Interviewer: The target is the antitoxin component of a toxin-antitoxin system, an Xre family protein.

Target sequence: MTNTKLLREKIEASGLKLAYIASQLWISPKALTMKIENQTQFKAAEIKRLSEILGIETAEEREQIFLS

Starting nanobody, numbered sequentially: QVQLQESGGGLVQAGGSLRLSCAASGGTFSLYTMAWFRQAPGKAREFAAGILSLIDSTDYEDSVKGRFTISRDNAKNTMYLQMNSLKPEDTAVYYCAAVRGAYGNLRSPNVPYKYWGKGTQVTVSS

All structures and binding effects here are predicted by computation, not measured in a laboratory.

Round one is S53T, in the binder's CDR2. What happens?

Designer: It is predicted to boost binding greatly and becomes the running best. Neither serine nor threonine holds a steady target contact, but the neighbors shift: binder Leu54 trades target Glu52 for Tyr20, and binder Ile55 gains target Leu16. In CDR3, Ala102 stops packing on target Ile53 and replaces binder Tyr103 against target Ser14. The branched threonine may reshape its loop.

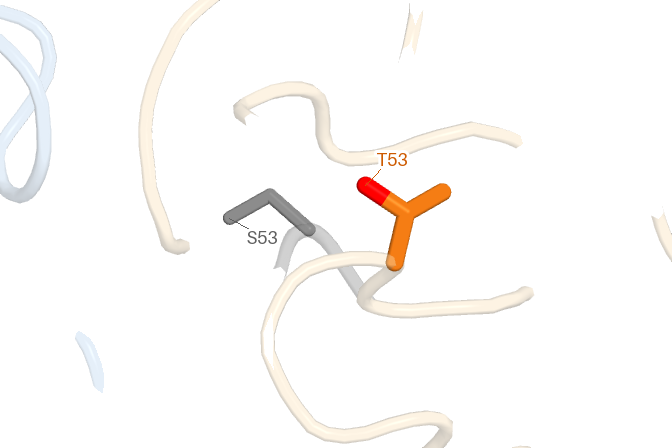
S53T, with the old binder laid onto the new pose, the old side chain gray and the new orange; target residues, blue in close-ups, are too distant to appear. Each close-up shows one of several predicted models, with close polar atoms joined by dashes; the description keeps to bonds found in a majority of the models.

Interviewer: What about G101P in CDR3?

Designer: It underperforms badly in silico and is dropped. The glycine only grazes the target from Glu52 to Gly55, yet with proline no reliable pose emerges. The loop may need glycine's small size or backbone freedom.

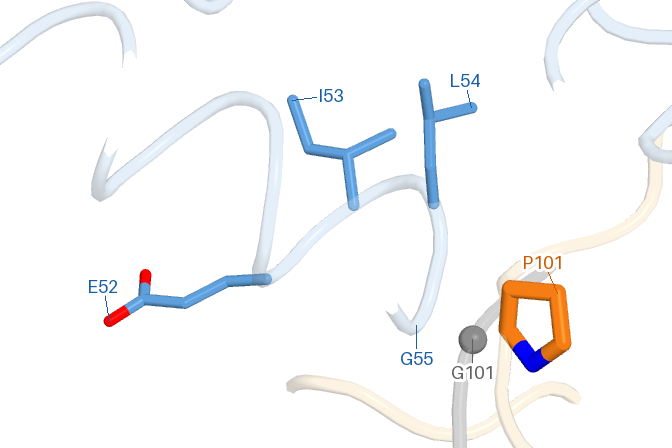
G101P beside target Glu52, Ile53, Leu54 and Gly55.

Interviewer: And G104S+K114F, both in CDR3?

Designer: The pair is predicted to impair binding, so neither stays. Gly104 makes backbone hydrogen bonds with target Ala13 and Ser14. Serine loses the first, though it adds bonds to the backbone of Ser14 and Gly15. Phenylalanine forfeits Lys114's salt bridge with target Glu57. Either change could be responsible.

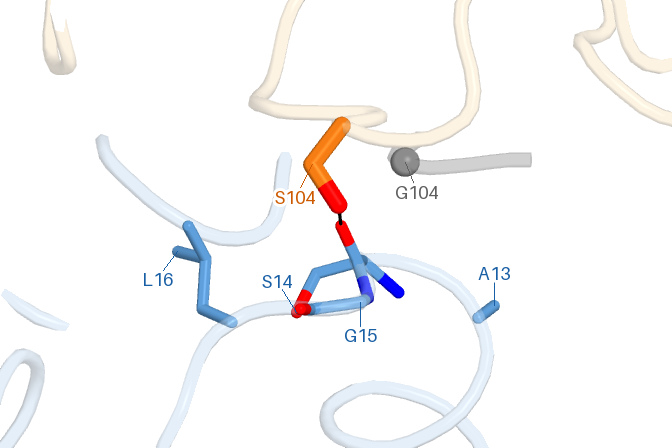
G104S with target Ala13, Ser14, Gly15 and Leu16.

Interviewer: How does A102P fare?

Designer: It is computed to be highly unfavorable and is discarded. The alanine rests against target Ser14 and Leu16 and forms a backbone hydrogen bond with target Ile53. Proline touches more residues but has no amide hydrogen, and the bond disappears. Extra packing apparently cannot compensate.

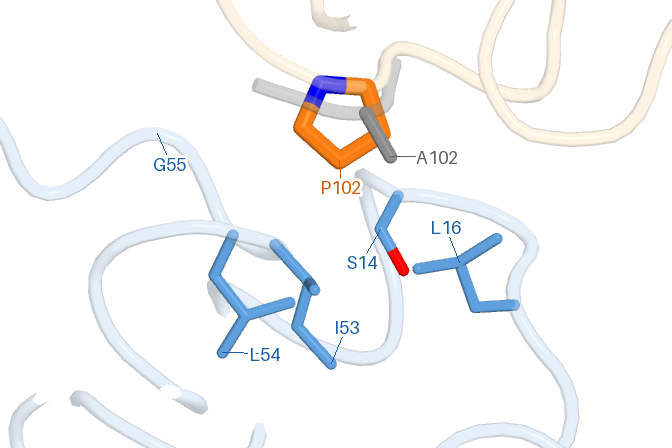
A102P among target Ser14, Leu16, Ile53, Leu54 and Gly55.

Interviewer: Next is L52N+N105V, spanning CDR2 and CDR3.

Designer: This is predicted to diminish binding sharply, and the running best stands. Binder Leu52 brushes target Ser14 and Leu16, while asparagine reaches only Ser14. Valine loses Asn105's faint touch on target Ala13. Such small differences don't explain so large a drop.

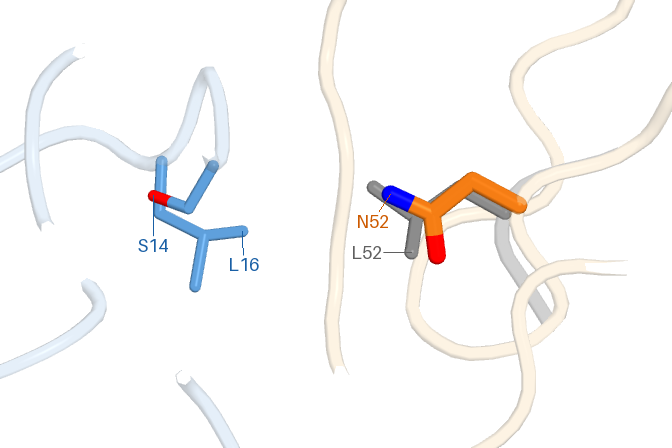
L52N near target Ser14 and Leu16.

Interviewer: What do L31M+I55L do?

Designer: Together they underperform heavily in silico and are set aside. In CDR1, Leu31 lies against target Glu52, whereas methionine only skims it and Arg49. Binder position 55 contacts target Leu16 and Tyr20 with either side chain. Looser CDR1 packing or altered branching could matter, but the two can't be separated.

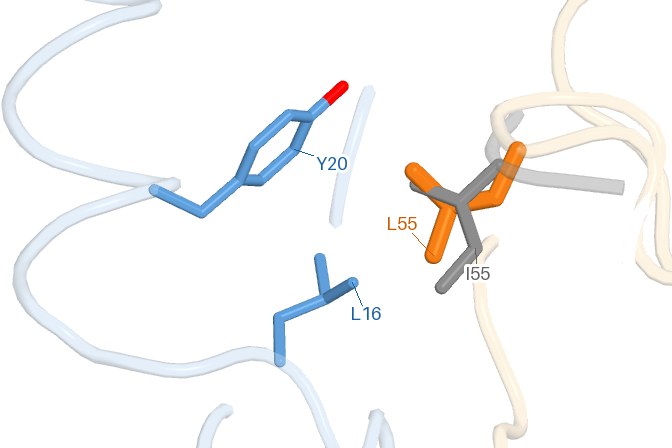
I55L against target Leu16 and Tyr20.

Interviewer: And Y32F+L54M?

Designer: This pair is predicted to improve binding, and both changes join the running best. Binder position 32 loses a hydroxyl and has no stable target contact either way. Binder Leu54 sits against target Tyr20 and Ile53, while the more flexible methionine retains only Ile53. The contacts don't account for the gain, and neither change can take sole credit.

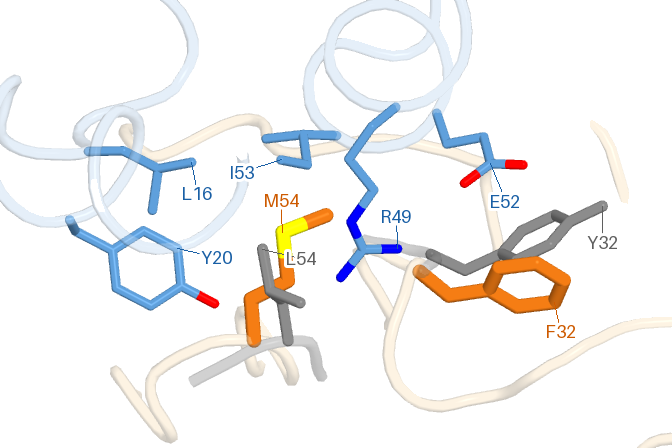
Y32F+L54M with target Leu16, Tyr20, Arg49, Glu52 and Ile53.

Interviewer: Does S30G in CDR1 matter?

Designer: Predicted binding is essentially unchanged, so serine stays. Neither residue engages the target consistently, suggesting the hydroxyl contributes little in this design.

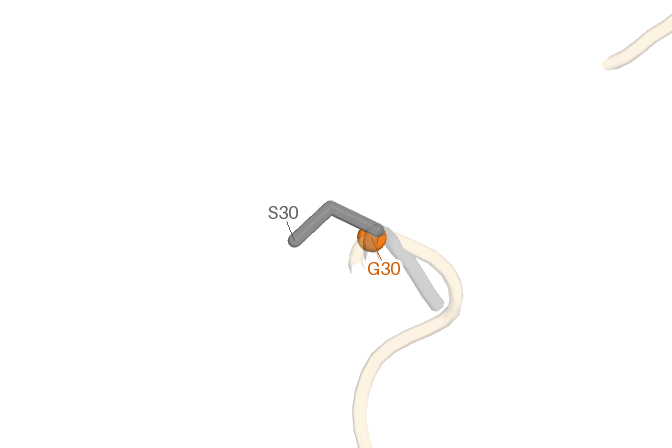
S30G, with no target residue close enough to draw.

Interviewer: What comes of G101N?

Designer: It is computed to be strongly unfavorable and is rejected. Glycine's light contact with the target stretch from Glu52 to Gly55 gives way to an uncertain pose. Even a modest polar side chain may be too much here.

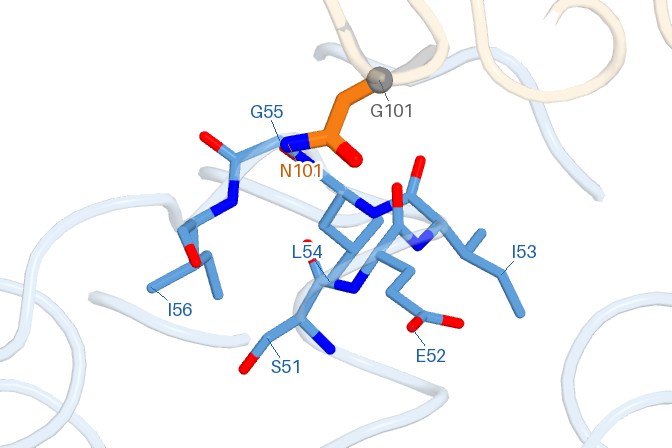
G101N laid onto the earlier design's pose, near target Glu52, Ile53, Leu54 and Gly55.

Interviewer: And G101R?

Designer: It is predicted to impair binding severely, so glycine remains. Arginine could in principle pair with nearby target Glu52, but no dependable pose forms. Three very different replacements behave alike, pointing to a constraint of space or backbone shape.

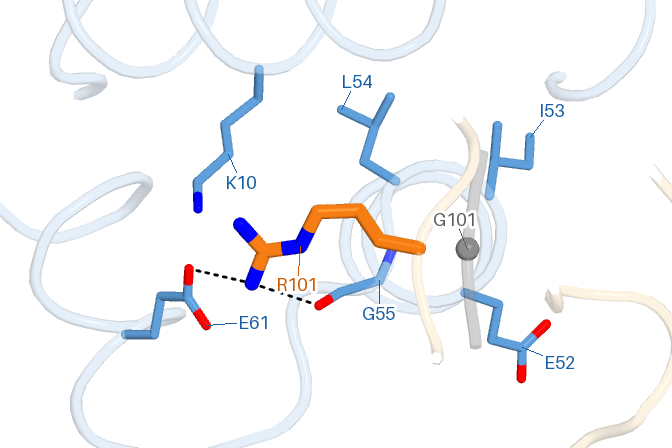
G101R with target Lys10, Glu52 through Gly55, and Glu61.

Interviewer: How about Y103F in CDR3?

Designer: It comes out about even in silico and isn't adopted. Tyrosine lightly touches target Lys10, Ala13, Ser14, Leu54 and Gly55. Phenylalanine gives up Lys10 and Gly55, so the hydroxyl's extra reach seems dispensable.

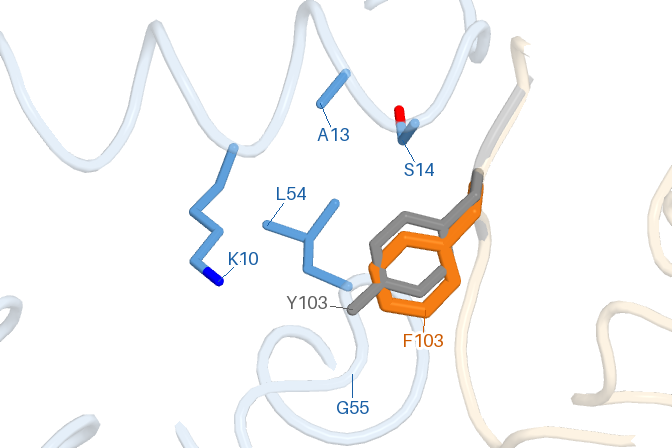
Y103F near target Lys10, Ala13, Ser14, Leu54 and Gly55.

Interviewer: Then G104E?

Designer: A steep loss of binding is predicted, and the change is dropped. Glutamate preserves both backbone bonds to target Ala13 and Ser14 and adds contact with Gly15, while binder Lys114 picks up its salt bridge with target Glu57 again. None of that explains the loss. Since serine also appears here in an underperforming design, the turn may prefer glycine.

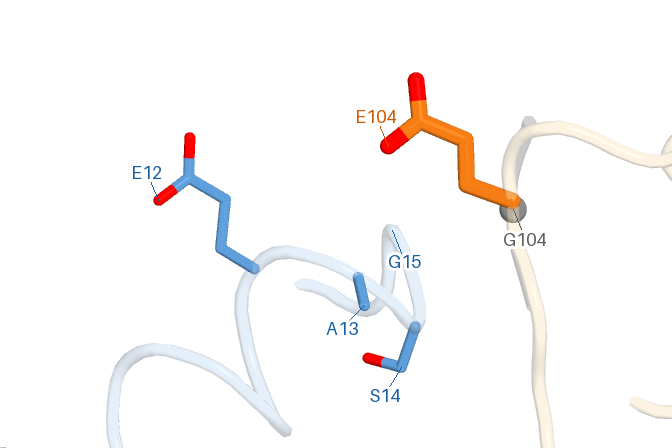
G104E beside target Glu12, Ala13, Ser14 and Gly15.

Interviewer: What happens with L31R+A102M?

Designer: They underperform by a wide margin in silico, and neither is kept. Arginine turns Leu31's now faint contact with target Glu52 into a salt bridge. Methionine keeps the backbone bond to target Ile53 but leaves Ser14 and Leu16 for Tyr20 and Ile53. Binder Ile55 also loses target Leu16, and Gly104 its bond to target Ala13. Methionine may be crowding the loops, though the pair leaves that uncertain.

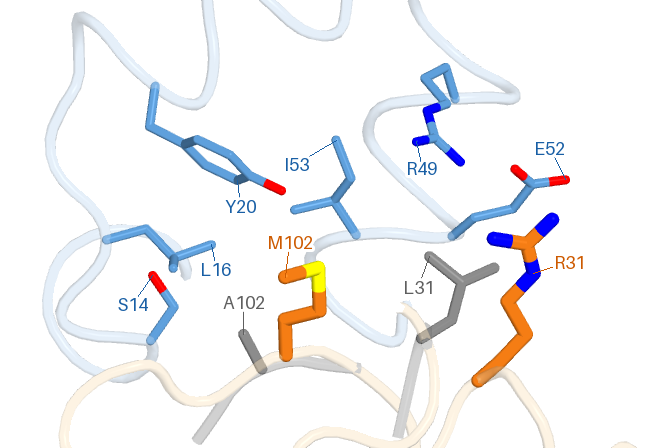
L31R+A102M with target Ser14, Leu16, Tyr20, Arg49, Glu52 and Ile53.

Interviewer: And A102L alone?

Designer: It is predicted to diminish binding drastically, so alanine stays. Where alanine nestles against target Ser14 and Leu16, leucine yields no trustworthy pose. The site is probably too tight for it, despite the partly hydrophobic surroundings.

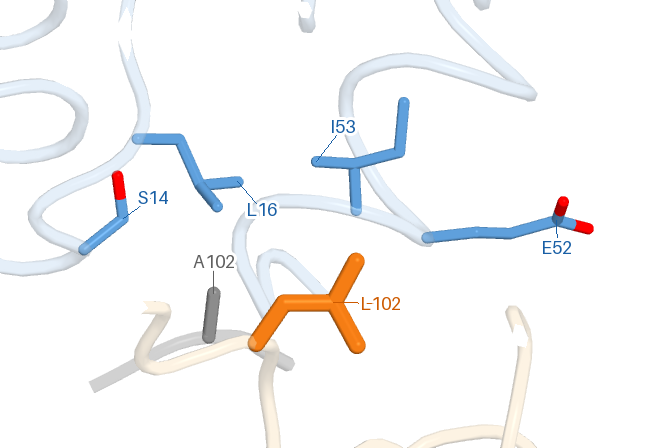
A102L near target Ser14, Leu16, Glu52 and Ile53.

Interviewer: What about L52P+A102G?

Designer: That combination is computed to be very unfavorable and is discarded. The binder no longer settles into a clear pose. Proline could distort CDR2, where Leu52 skims target Ser14 and Leu16, and glycine removes the methyl that packs against those same residues. Either might be the cause.

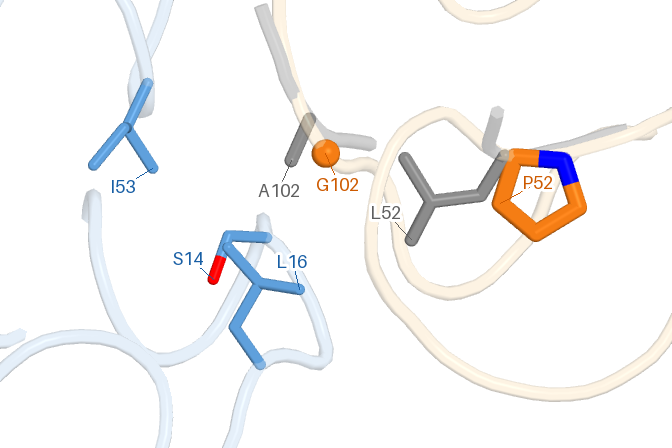
L52P+A102G laid onto the earlier design's pose, with target Ser14, Leu16 and Ile53.

Interviewer: How does R100Y in CDR3 compare?

Designer: It is computed to be roughly neutral, and arginine is retained. Arg100 both lies against target Glu57 and forms a salt bridge with it. Tyrosine keeps only the packing, while binder Leu31 regains firm contact with target Glu52. The charge appears replaceable.

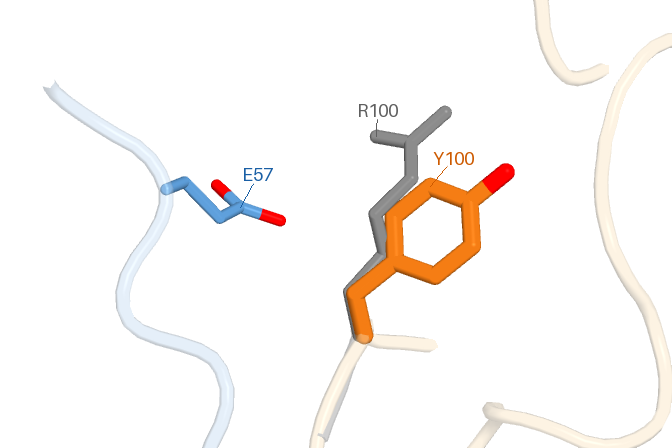
R100Y beside target Glu57.

Interviewer: And F29D in CDR1?

Designer: It outperforms the running best in silico and takes its place. Neither residue has a lasting target contact, but binder Ser30 now meets target Glu52, Phe32 meets target Ile53, and Met54 reaches target Gln24. Replacing a large aromatic with a small acid may let CDR1 settle closer.

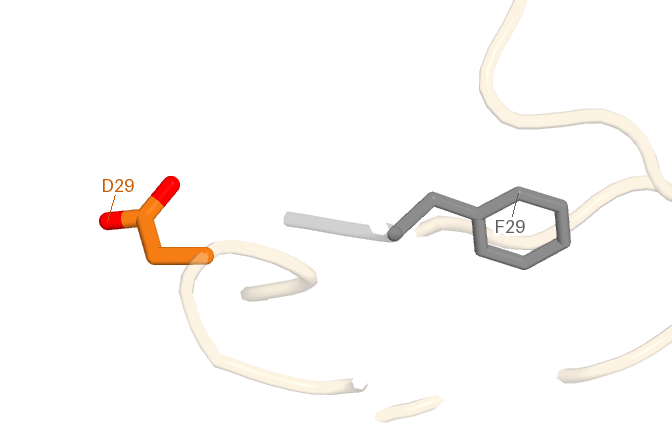
F29D, with the old binder laid onto the new pose and no target residue near enough to draw.

Interviewer: What does R100S do?

Designer: It is predicted to impair binding and isn't carried forward. Serine still touches target Glu57 but swaps the salt bridge for a hydrogen bond, and binder Ser30 loses target Glu52. Because uncharged tyrosine is tolerated, size may matter more than charge.

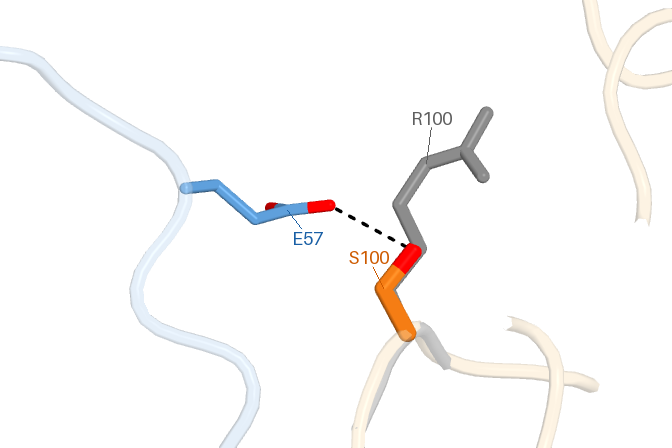
R100S beside target Glu57.

Interviewer: And A102H?

Designer: It underperforms dramatically in silico and is dropped. Histidine keeps alanine's contacts and adds a hydrogen bond to the backbone of target Ser14, but binder Ile55 loses target Leu16. As with the other large replacements, bulk probably disturbs the fit.

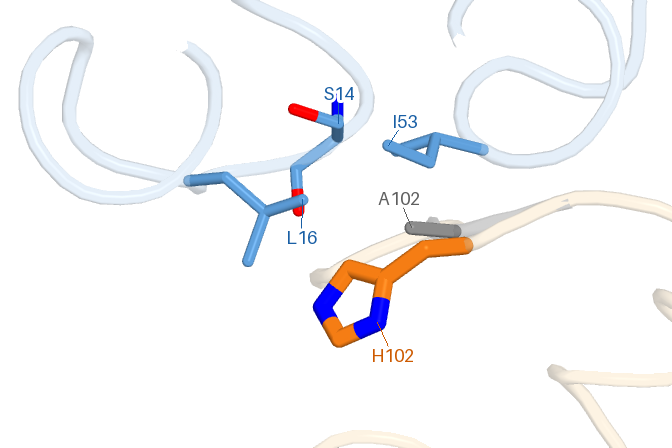
A102H with target Ser14, Leu16 and Ile53.

Interviewer: Which design is best overall?

Designer: The one carrying F29D+Y32F+S53T+L54M. It is predicted to improve binding greatly over the start, with a confidently modelled interface.

Its sequence: QVQLQESGGGLVQAGGSLRLSCAASGGTDSLFTMAWFRQAPGKAREFAAGILTMIDSTDYEDSVKGRFTISRDNAKNTMYLQMNSLKPEDTAVYYCAAVRGAYGNLRSPNVPYKYWGKGTQVTVSS

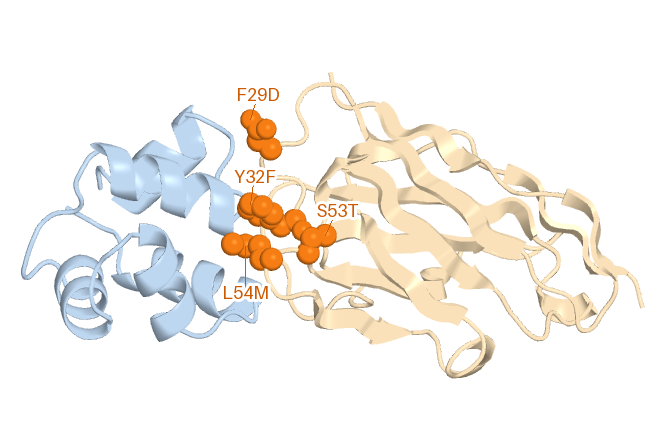
The final complex, target pale blue and binder pale orange, with side chains that differ from the start as orange spheres.

Interviewer: So what does this target want from a binder?

Designer: The predictions favor a CDR3 that fits closely through small residues: Gly101, Ala102 against target Ser14 and Leu16 with a backbone bond to target Ile53, and Gly104 bonding to the backbone of target Ala13 and Ser14. Target Glu57 pairs with binder Arg100 and Lys114, though a large uncharged side chain also serves at position 100.

Around that core, the predictions favor hydrophobic packing: binder Ile55 on target Leu16 and Tyr20, Met54 on target Tyr20, Gln24 and Ile53, and Phe32 on target Ile53. Binder Ser30 adds contact with target Glu52, and Thr53 and Asp29 seem to help indirectly by positioning their loops.

They disfavor replacing binder Gly101 or Gly104, putting proline or bulk at 102, and shrinking 100 to serine. At this site, extra contacts often accompany weaker predicted binding when they come from enlarging those small CDR3 residues.